# Shaping a nanobody against a DUF3052 protein

How do you grip a surface where greasy side chains, charged groups and exposed backbone sit side by side? That is the problem posed by this site on a DUF3052 domain-containing protein from a Candidatus Saccharibacteria bacterium. A binder has to cover the nonpolar parts without stranding polar groups that were content in water.

Target: MARYSDKSLVNKLGLKTDMTSMFLHAPDEYYEALGIPVQLSDVKQYEFMHAFFTDKSRMAKEAPILVRNLADKGMLWISWPKKSAQKIVPSDITEQDLRDIFLPLGVVDIKVCAVTDVWSGLKFTWRKK

Starting nanobody: QVQLVESGGGSVQAGGSLRLSCAASGSISSFGALGWFRQAPGKEREGVAALNQENGKPYYANSVKGRFTVSLDNAKNTVYLQMNSLKPEDTALYYCAASDLYTDPRNPFGLFDYWGQGTQVTVSA

Predicted starting complex, target first:
């Protein structure tokens, strides 16, 4: 079973067990693949954040909240459906929309990857001064 | 500036009940989530109950499931925590909190940005 012993996704994302982490709007398959339990943390800053969006206007509204809760050296992954998955998970989001929304908030994109068969991911970190 | 003000705290004996209320300066329907947190002396603050306003689904810490109920009354612009079968370990400062985001089921207590000053609940043996 790919979720149980396949650590390639965890390594691809850079997720470590000792990180304060936040997941938002994630599909069940993502949680199953990582084996992430319910997290009861209420920390103010997250070292790892991963949010999933299908709606551009919702992404634009929520992006500032995500970024202000991102720790100084934290990783912010944003996922949207692949073009090949539009019939499964319809979306009005493009990769350029992520940059248009997030770059003005002071982060920069540094890595793109496939997160699942359905979802792409773009990794942001704080822009260096 | 959003302000959250808790009330209803007090002292009760074990087995008793209390109802906490939280009033907001703005409309509570504008928040994506509402929640209750607590902090006992010498312990870290912990989530107690949260209500996701996208789907109306509550989340409870295991230590309070079956005993506490979170609810809201939009007409009164108030969120409640009904606390039944209280135990001495429920003694804590209880905070009302709110989030602009609809919280995720795997992180029901994360990303709360708005906080009240707290109301004390003391449960004696």
């Amino acid at each position: 079973m790919a979720r149980y012993s396949d650590k390639s996704l965890v390594n691809k994302l850079g997720l470590k067990t000792d990180m304060t982490s936040m997941f938002l709007h994630a599909p069940d398959e993502y949680y199953e693949a990582l084996g992430i339990p319910v997290q009861l943390s209420d920390v103010k800053q997250y070292e790892f954040m991963h949010a999933f969006f299908t709606d551009k206007s919702r992404m634009a509204k929520e992006a500032p909240i995500l970024v202000r809760n991102l720790a100084d050296k934290g990783m912010l992954w944003i996922s949207w459906p692949k073009k090949s998955a539009q019939k499964i998970v319809p979306s009005d989001i493009t990769e350029q929309d992520l940059r248009d929304i997030f770059l003005p908030l002071g982060v920069v994109d540094i890595k793109v990857c496939a997160v699942t068969d359905v979802w792409s991911g773009l990794k942001f970190t704080w822009r260096k001064k | 500036q959003v302000q959250l003000v808790e009330s209803g705290g007090g002292s009760v004996q074990a087995g008793g009940s209390l109802r906490l209320s939280c009033a907001a300066s703005g409309s509570i329907s504008s928040f994506g989530a509402l929640g209750w947190f607590r902090q006992a002396p010498g312990k870290e603050r912990e989530g107690v109950a949260a209500l996701n306003q996208e789907n109306g689904k509550p989340y409870y810490a295991n230590s309070v499931k079956g005993r506490f109920t979170v609810s809201l009354d939009n007409a009164k612009n108030t969120v409640y925590l009904q606390m039944n079968s209280l135990k001495p370990e429920d003694t804590a400062l209880y905070y009302c909190a709110a989030s602009d985001l609809y919280t995720d089921p795997r992180n029901p207590f994360g990303l709360f940005d708005y906080w009240g000053q707290g109301t004390q609940v003391t449960v004696s043996a």

Numbering is sequential along each chain, with no antibody scheme. All structures and binding outcomes here come from computation, not experiment. Each variant is compared with the baseline, the best design up to that point.

## The middle of CDR3

Y102L in the binder is expected to leave affinity for the target about intact. Tyr102 rests against target Arg58, whereas leucine only grazes Arg58 and Leu24. Binder Asp104 also leaves target Leu24, and binder Arg106 loses a hydrogen bond to the target's Ile36 backbone. The ring seems dispensable in this setting, but with no gain, tyrosine stays.

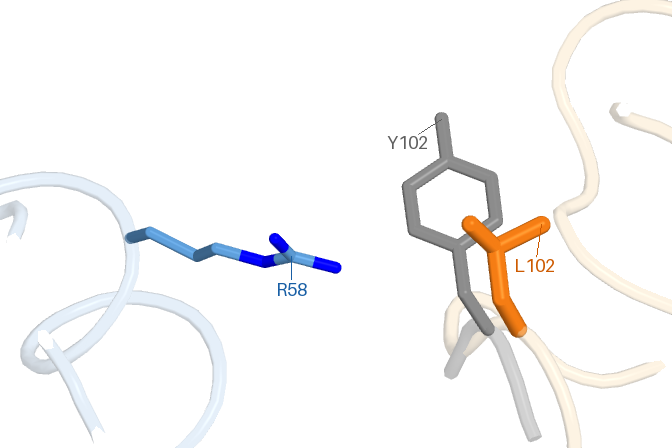
Y102L beside target Arg58, with the old side chain gray, the new one orange and target residues blue. Only one of the repeated predictions is pictured each time, with dashes for its possible hydrogen bonds; only those that persist from model to model count as bonds in the text.

Predicted affinity for the L101F variant goes down. Leu101 sits against Glu62 and Ile65 on a target helix, and with phenylalanine the complex cannot be modelled reliably. The rigid ring may be too bulky for that spot.

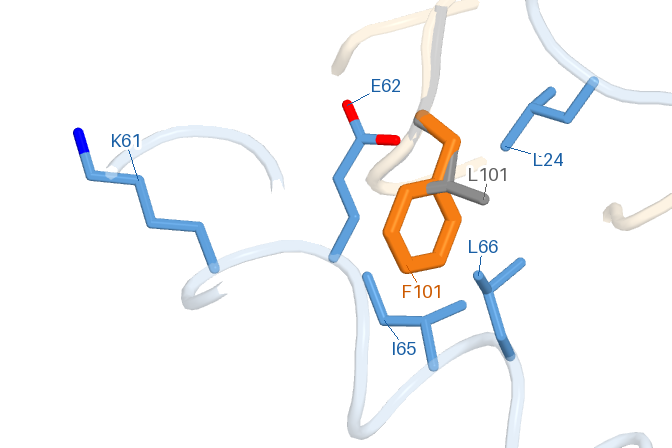
L101F laid onto the earlier design's pose, near target Leu24, Glu62 and Ile65.

It seems from the prediction that P108L binds less strongly than the baseline. Pro108 touches target Val38 and Leu40. Leucine would match them chemically, yet no dependable pose emerges, so proline's constraint on the backbone may matter.

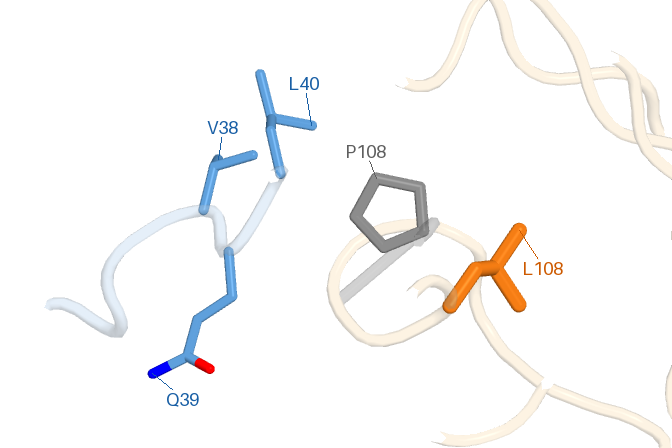
P108L with target Val38, Gln39 and Leu40.

## The end of CDR3 and neighboring CDR1

The predicted effect of D113Q on binding is strongly positive. Asp113 forms a salt bridge with target Arg68, while glutamine gives that up and lies against target Ile65. Exposed salt bridges often earn little, and a longer, neutral side chain plausibly suits this nonpolar neighbor better. The gain comes even though binder Arg45 now approaches the like-charged target Lys44. D113Q becomes the baseline.

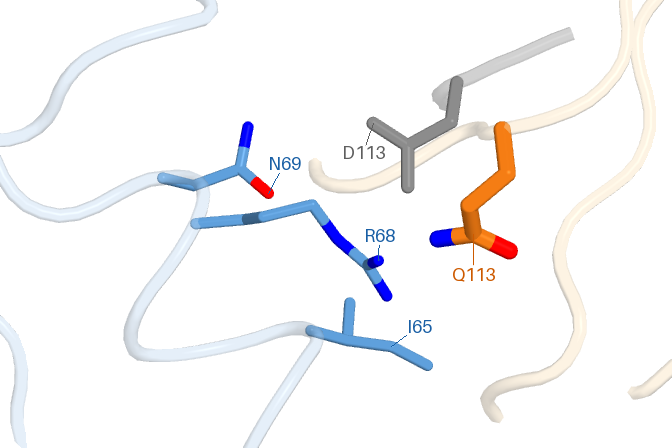
D113Q with target Ile65, Arg68 and Asn69.

G32D, in CDR1, is flagged for a drop in predicted affinity. Neither glycine nor aspartate holds a steady target contact. Elsewhere, binder Trp115 meets target Asp42 and binder Asp104 leaves target Phe23. These shifts do not clearly explain the loss.

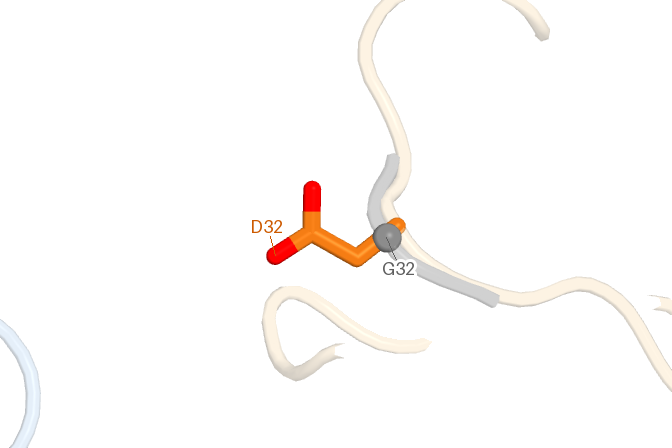
G32D, with no target residue close enough to be drawn.

If G110P is made, predicted binding is better. Glycine brushes target Met22 and Tyr46, and proline just as lightly brushes Met22 and Leu24. The larger differences lie elsewhere. Binder Glu54 gains a salt bridge to target Arg58, and the binder's backbone hydrogen-bonds to target Lys61 through Ser30 and to Glu62 through Tyr102. Binder Phe37 loses target Asp42, and Asp104 loses target Leu24.

Proline probably stiffens CDR3 in a shape that seats the nanobody against the helix. The baseline now carries D113Q + G110P.

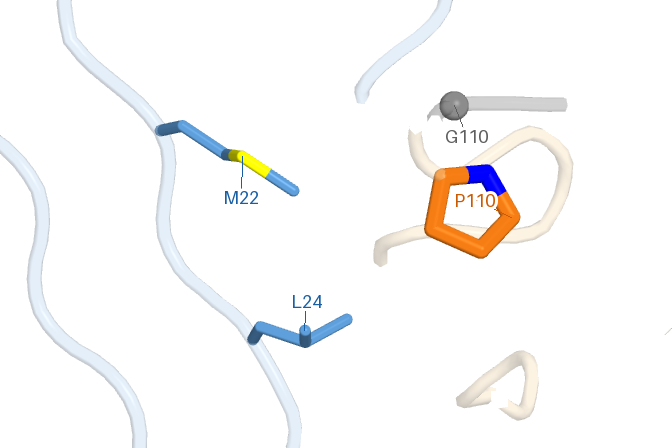
G110P near target Met22 and Leu24, with the old binder laid onto the new pose.

On this baseline, G32D is expected to lower affinity sharply. Gly32 now just reaches target Lys61, which might look like a partner for aspartate, but the variant has no reliable pose. Since aspartate hurts in both settings, CDR1 may need glycine's small size or backbone freedom.

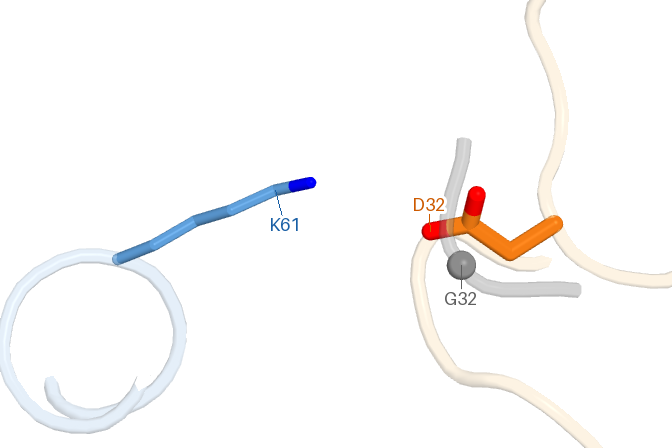
G32D beside target Lys61.

## Around the target's Met22–Leu24 strand

Predicted affinity for N107I falls steeply. Asn107 hydrogen-bonds to the backbone of target Phe23 and nestles against Leu24 and Gln39. Isoleucine gives no trustworthy complex. Its side chain cannot make that bond, which would likely leave a target backbone group covered but unpaired.

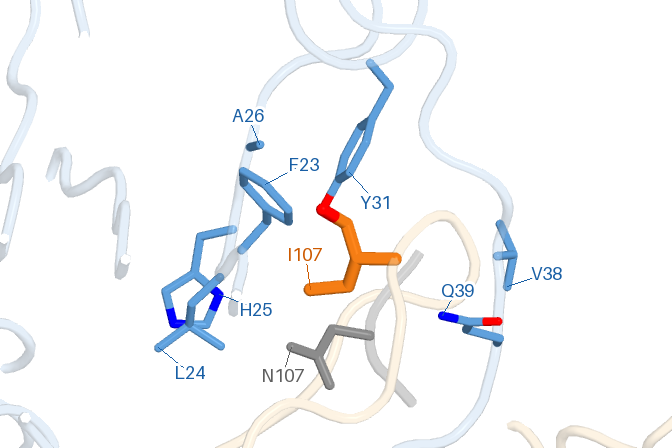
N107I among target Phe23, Leu24 and Gln39.

L101V appears in the model to bind far less strongly than the baseline. Valine keeps leucine's contacts with target Glu62 and Ile65 and adds Leu24. Binder Tyr59 picks up target Leu40, while Asp104 slips off target His25. With phenylalanine also disfavored, the position seems to call for leucine's particular reach and shape.

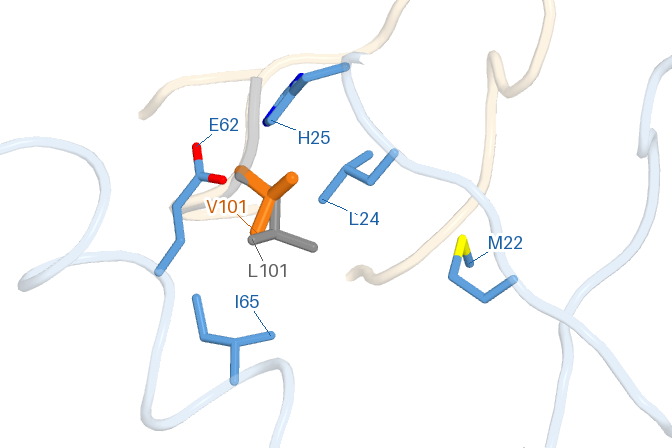
L101V with target Leu24, Glu62 and Ile65.

The computed effect of P110I is strongly negative. Where proline hardly meets the target, isoleucine presses against its Met22, Gln39 and Asp42, and the backbone of binder Leu111 bonds to Asp42. However, binder Ser30 loses its bond to target Lys61, and Asp104 no longer rests on target His25 and Tyr31. This supports the idea that proline helps through loop shape, which extra local contact cannot replace.

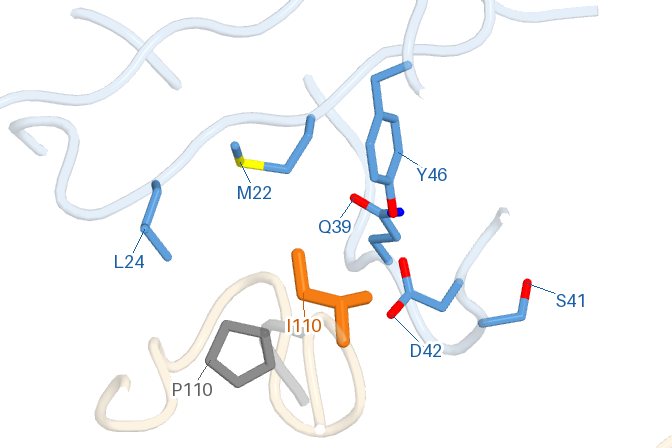
P110I with target Met22, Gln39 and Asp42.

## Along the target's Arg58–Asn69 stretch

E54R, in CDR2, registers a large fall in predicted affinity. Glu54 pairs with target Arg58, whereas arginine brings a like charge and finds no steady partner. Binder Tyr102 gains a hydrogen bond to Arg58 but loses its backbone bond to target Glu62, and Asp104 pulls back from target His25 and Tyr31. Charge reversal probably unsettles more than the one pair.

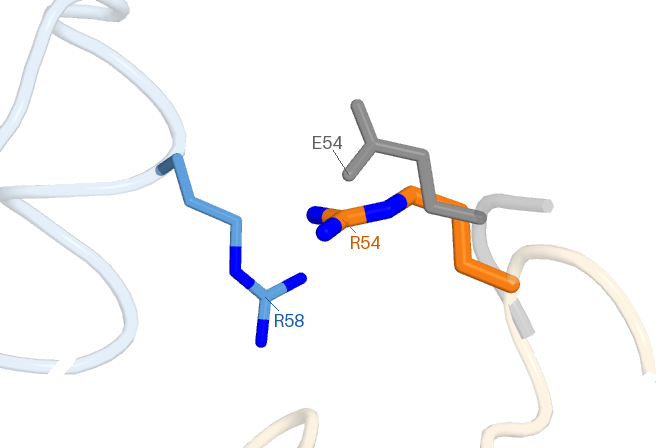
E54R beside target Arg58.

With Y102S, predicted binding is much poorer. Tyrosine lies against target Arg58 and bonds to Glu62 through its backbone, while serine only skims Leu24, His25 and Arg58. New backbone bonds link binder Gly47 to target Leu40 and Pro110 to target Tyr46. Meanwhile, binder Ser30, Asp104 and Arg106 lose contacts with target Lys61, His25 and Ile36, respectively. Leucine was tolerated on the starting design, so serine may simply be too small and polar.

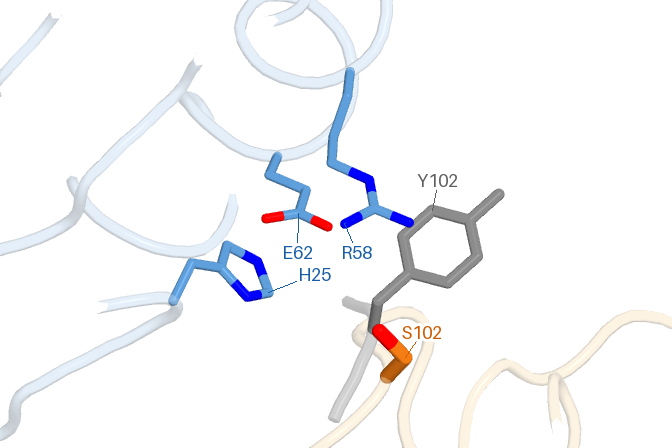
Y102S with target His25, Arg58 and Glu62.

L111Y is expected to cut affinity severely. Leu111 fits among target Met22, Ile65 and Asn69, and tyrosine leaves the placement of the binder uncertain. A long ring with a polar tip is probably hard to accommodate in this largely nonpolar niche.

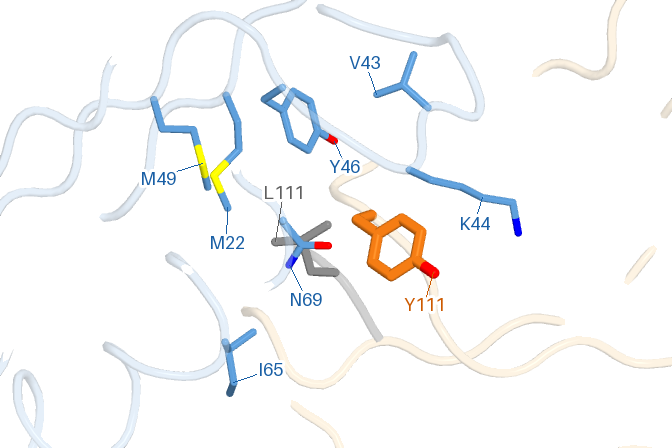
L111Y among target Met22, Ile65 and Asn69.

Predicted affinity for D100F drops a long way. Both side chains contact target Lys61 and Ile65, but with phenylalanine, binder Tyr59 loses target Val38. Binder Asp104 also loses its seat on target His25 and its hydrogen bond to Tyr31. The ring may displace the loop, and it removes a negative charge that could complement Lys61.

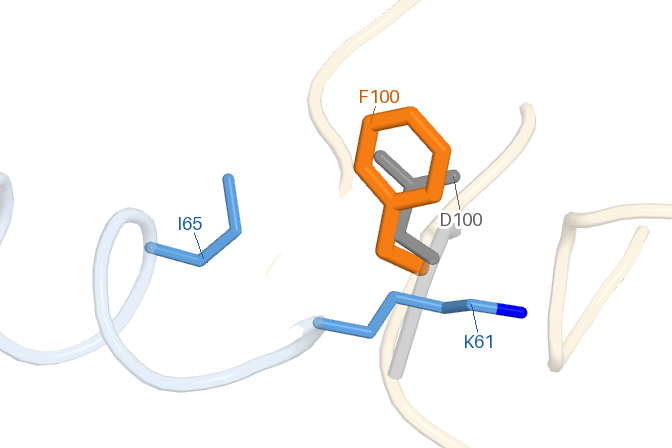
D100F with target Lys61 and Ile65.

Y102H looks weaker than the baseline in the prediction. Histidine keeps tyrosine's contact with target Arg58 and its backbone bond to Glu62, and even adds a side-chain bond to Glu62. The contacts alone do not explain the loss. Taken with leucine and serine, it suggests that nonpolar bulk counts for more here than extra hydrogen bonding.

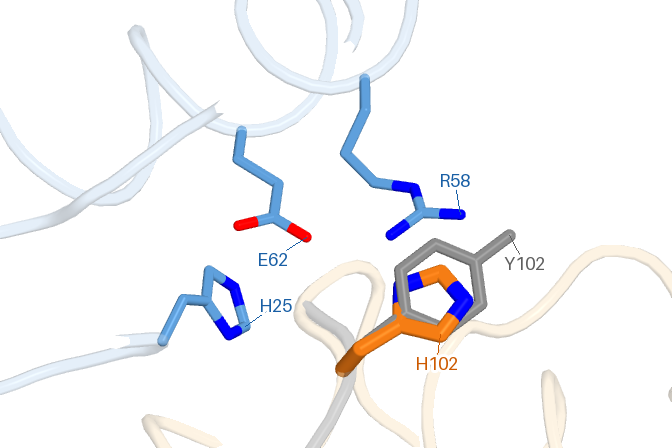
Y102H with target His25, Arg58 and Glu62.

The predicted effect of Q113F is heavily negative. Gln113 lies against target Ile65, and phenylalanine yields no credible pose. Removing aspartate's charge is evidently not enough: a slim, flexible, polar side chain may be needed between Ile65 and its polar neighbors.

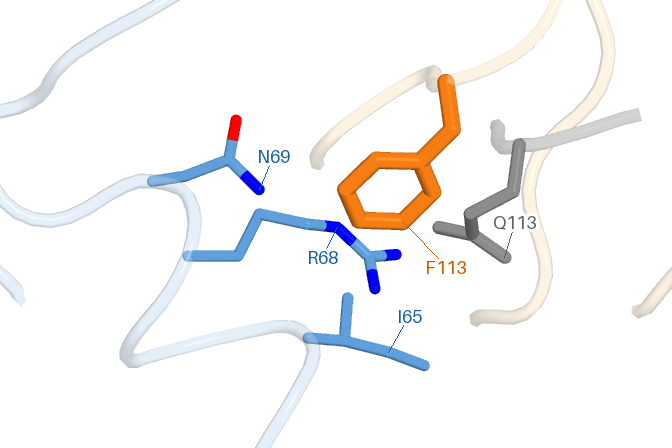
Q113F with target Ile65, Arg68 and Asn69.

## What this target wants

The best design is D113Q + G110P, with a confidently modelled interface and far better predicted binding than the start.

Final nanobody: QVQLVESGGGSVQAGGSLRLSCAASGSISSFGALGWFRQAPGKEREGVAALNQENGKPYYANSVKGRFTVSLDNAKNTVYLQMNSLKPEDTALYYCAASDLYTDPRNPFPLFQYWGQGTQVTVSA

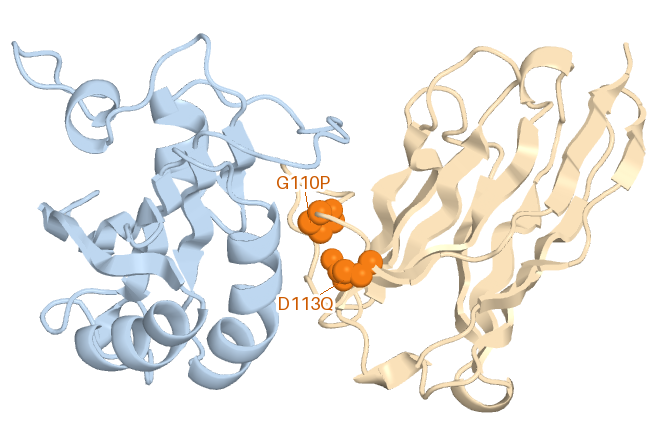
The final complex, with the target pale blue, the binder pale orange and the changed side chains as orange spheres.

The predictions favor a CDR3 that covers target Ile65 with moderately sized side chains: Asp100, Leu101, Leu111 and neutral Gln113. Near target Arg58, they favor an acid at binder position 54 and a sizable, fairly nonpolar residue at 102. Binder Pro108, Pro110 and Gly32 appear to preserve useful loop shapes.

Polar anchors complete the interface. Binder Asn107 bonds to the target's Phe23 backbone, Asp104 to His25 and Tyr31, and Arg106 to Ile36 and Gln39. The latter two are never changed, although several of the poorest variants disturb Asp104.

The predictions argue against aromatic rings at binder positions 100, 101, 111 and 113, shortening Leu101, small or more polar replacements for Tyr102, and aspartate at 32. They also disfavor reversing Glu54's charge or trading Asn107 or either proline for an aliphatic side chain, however tempting the extra contact looks.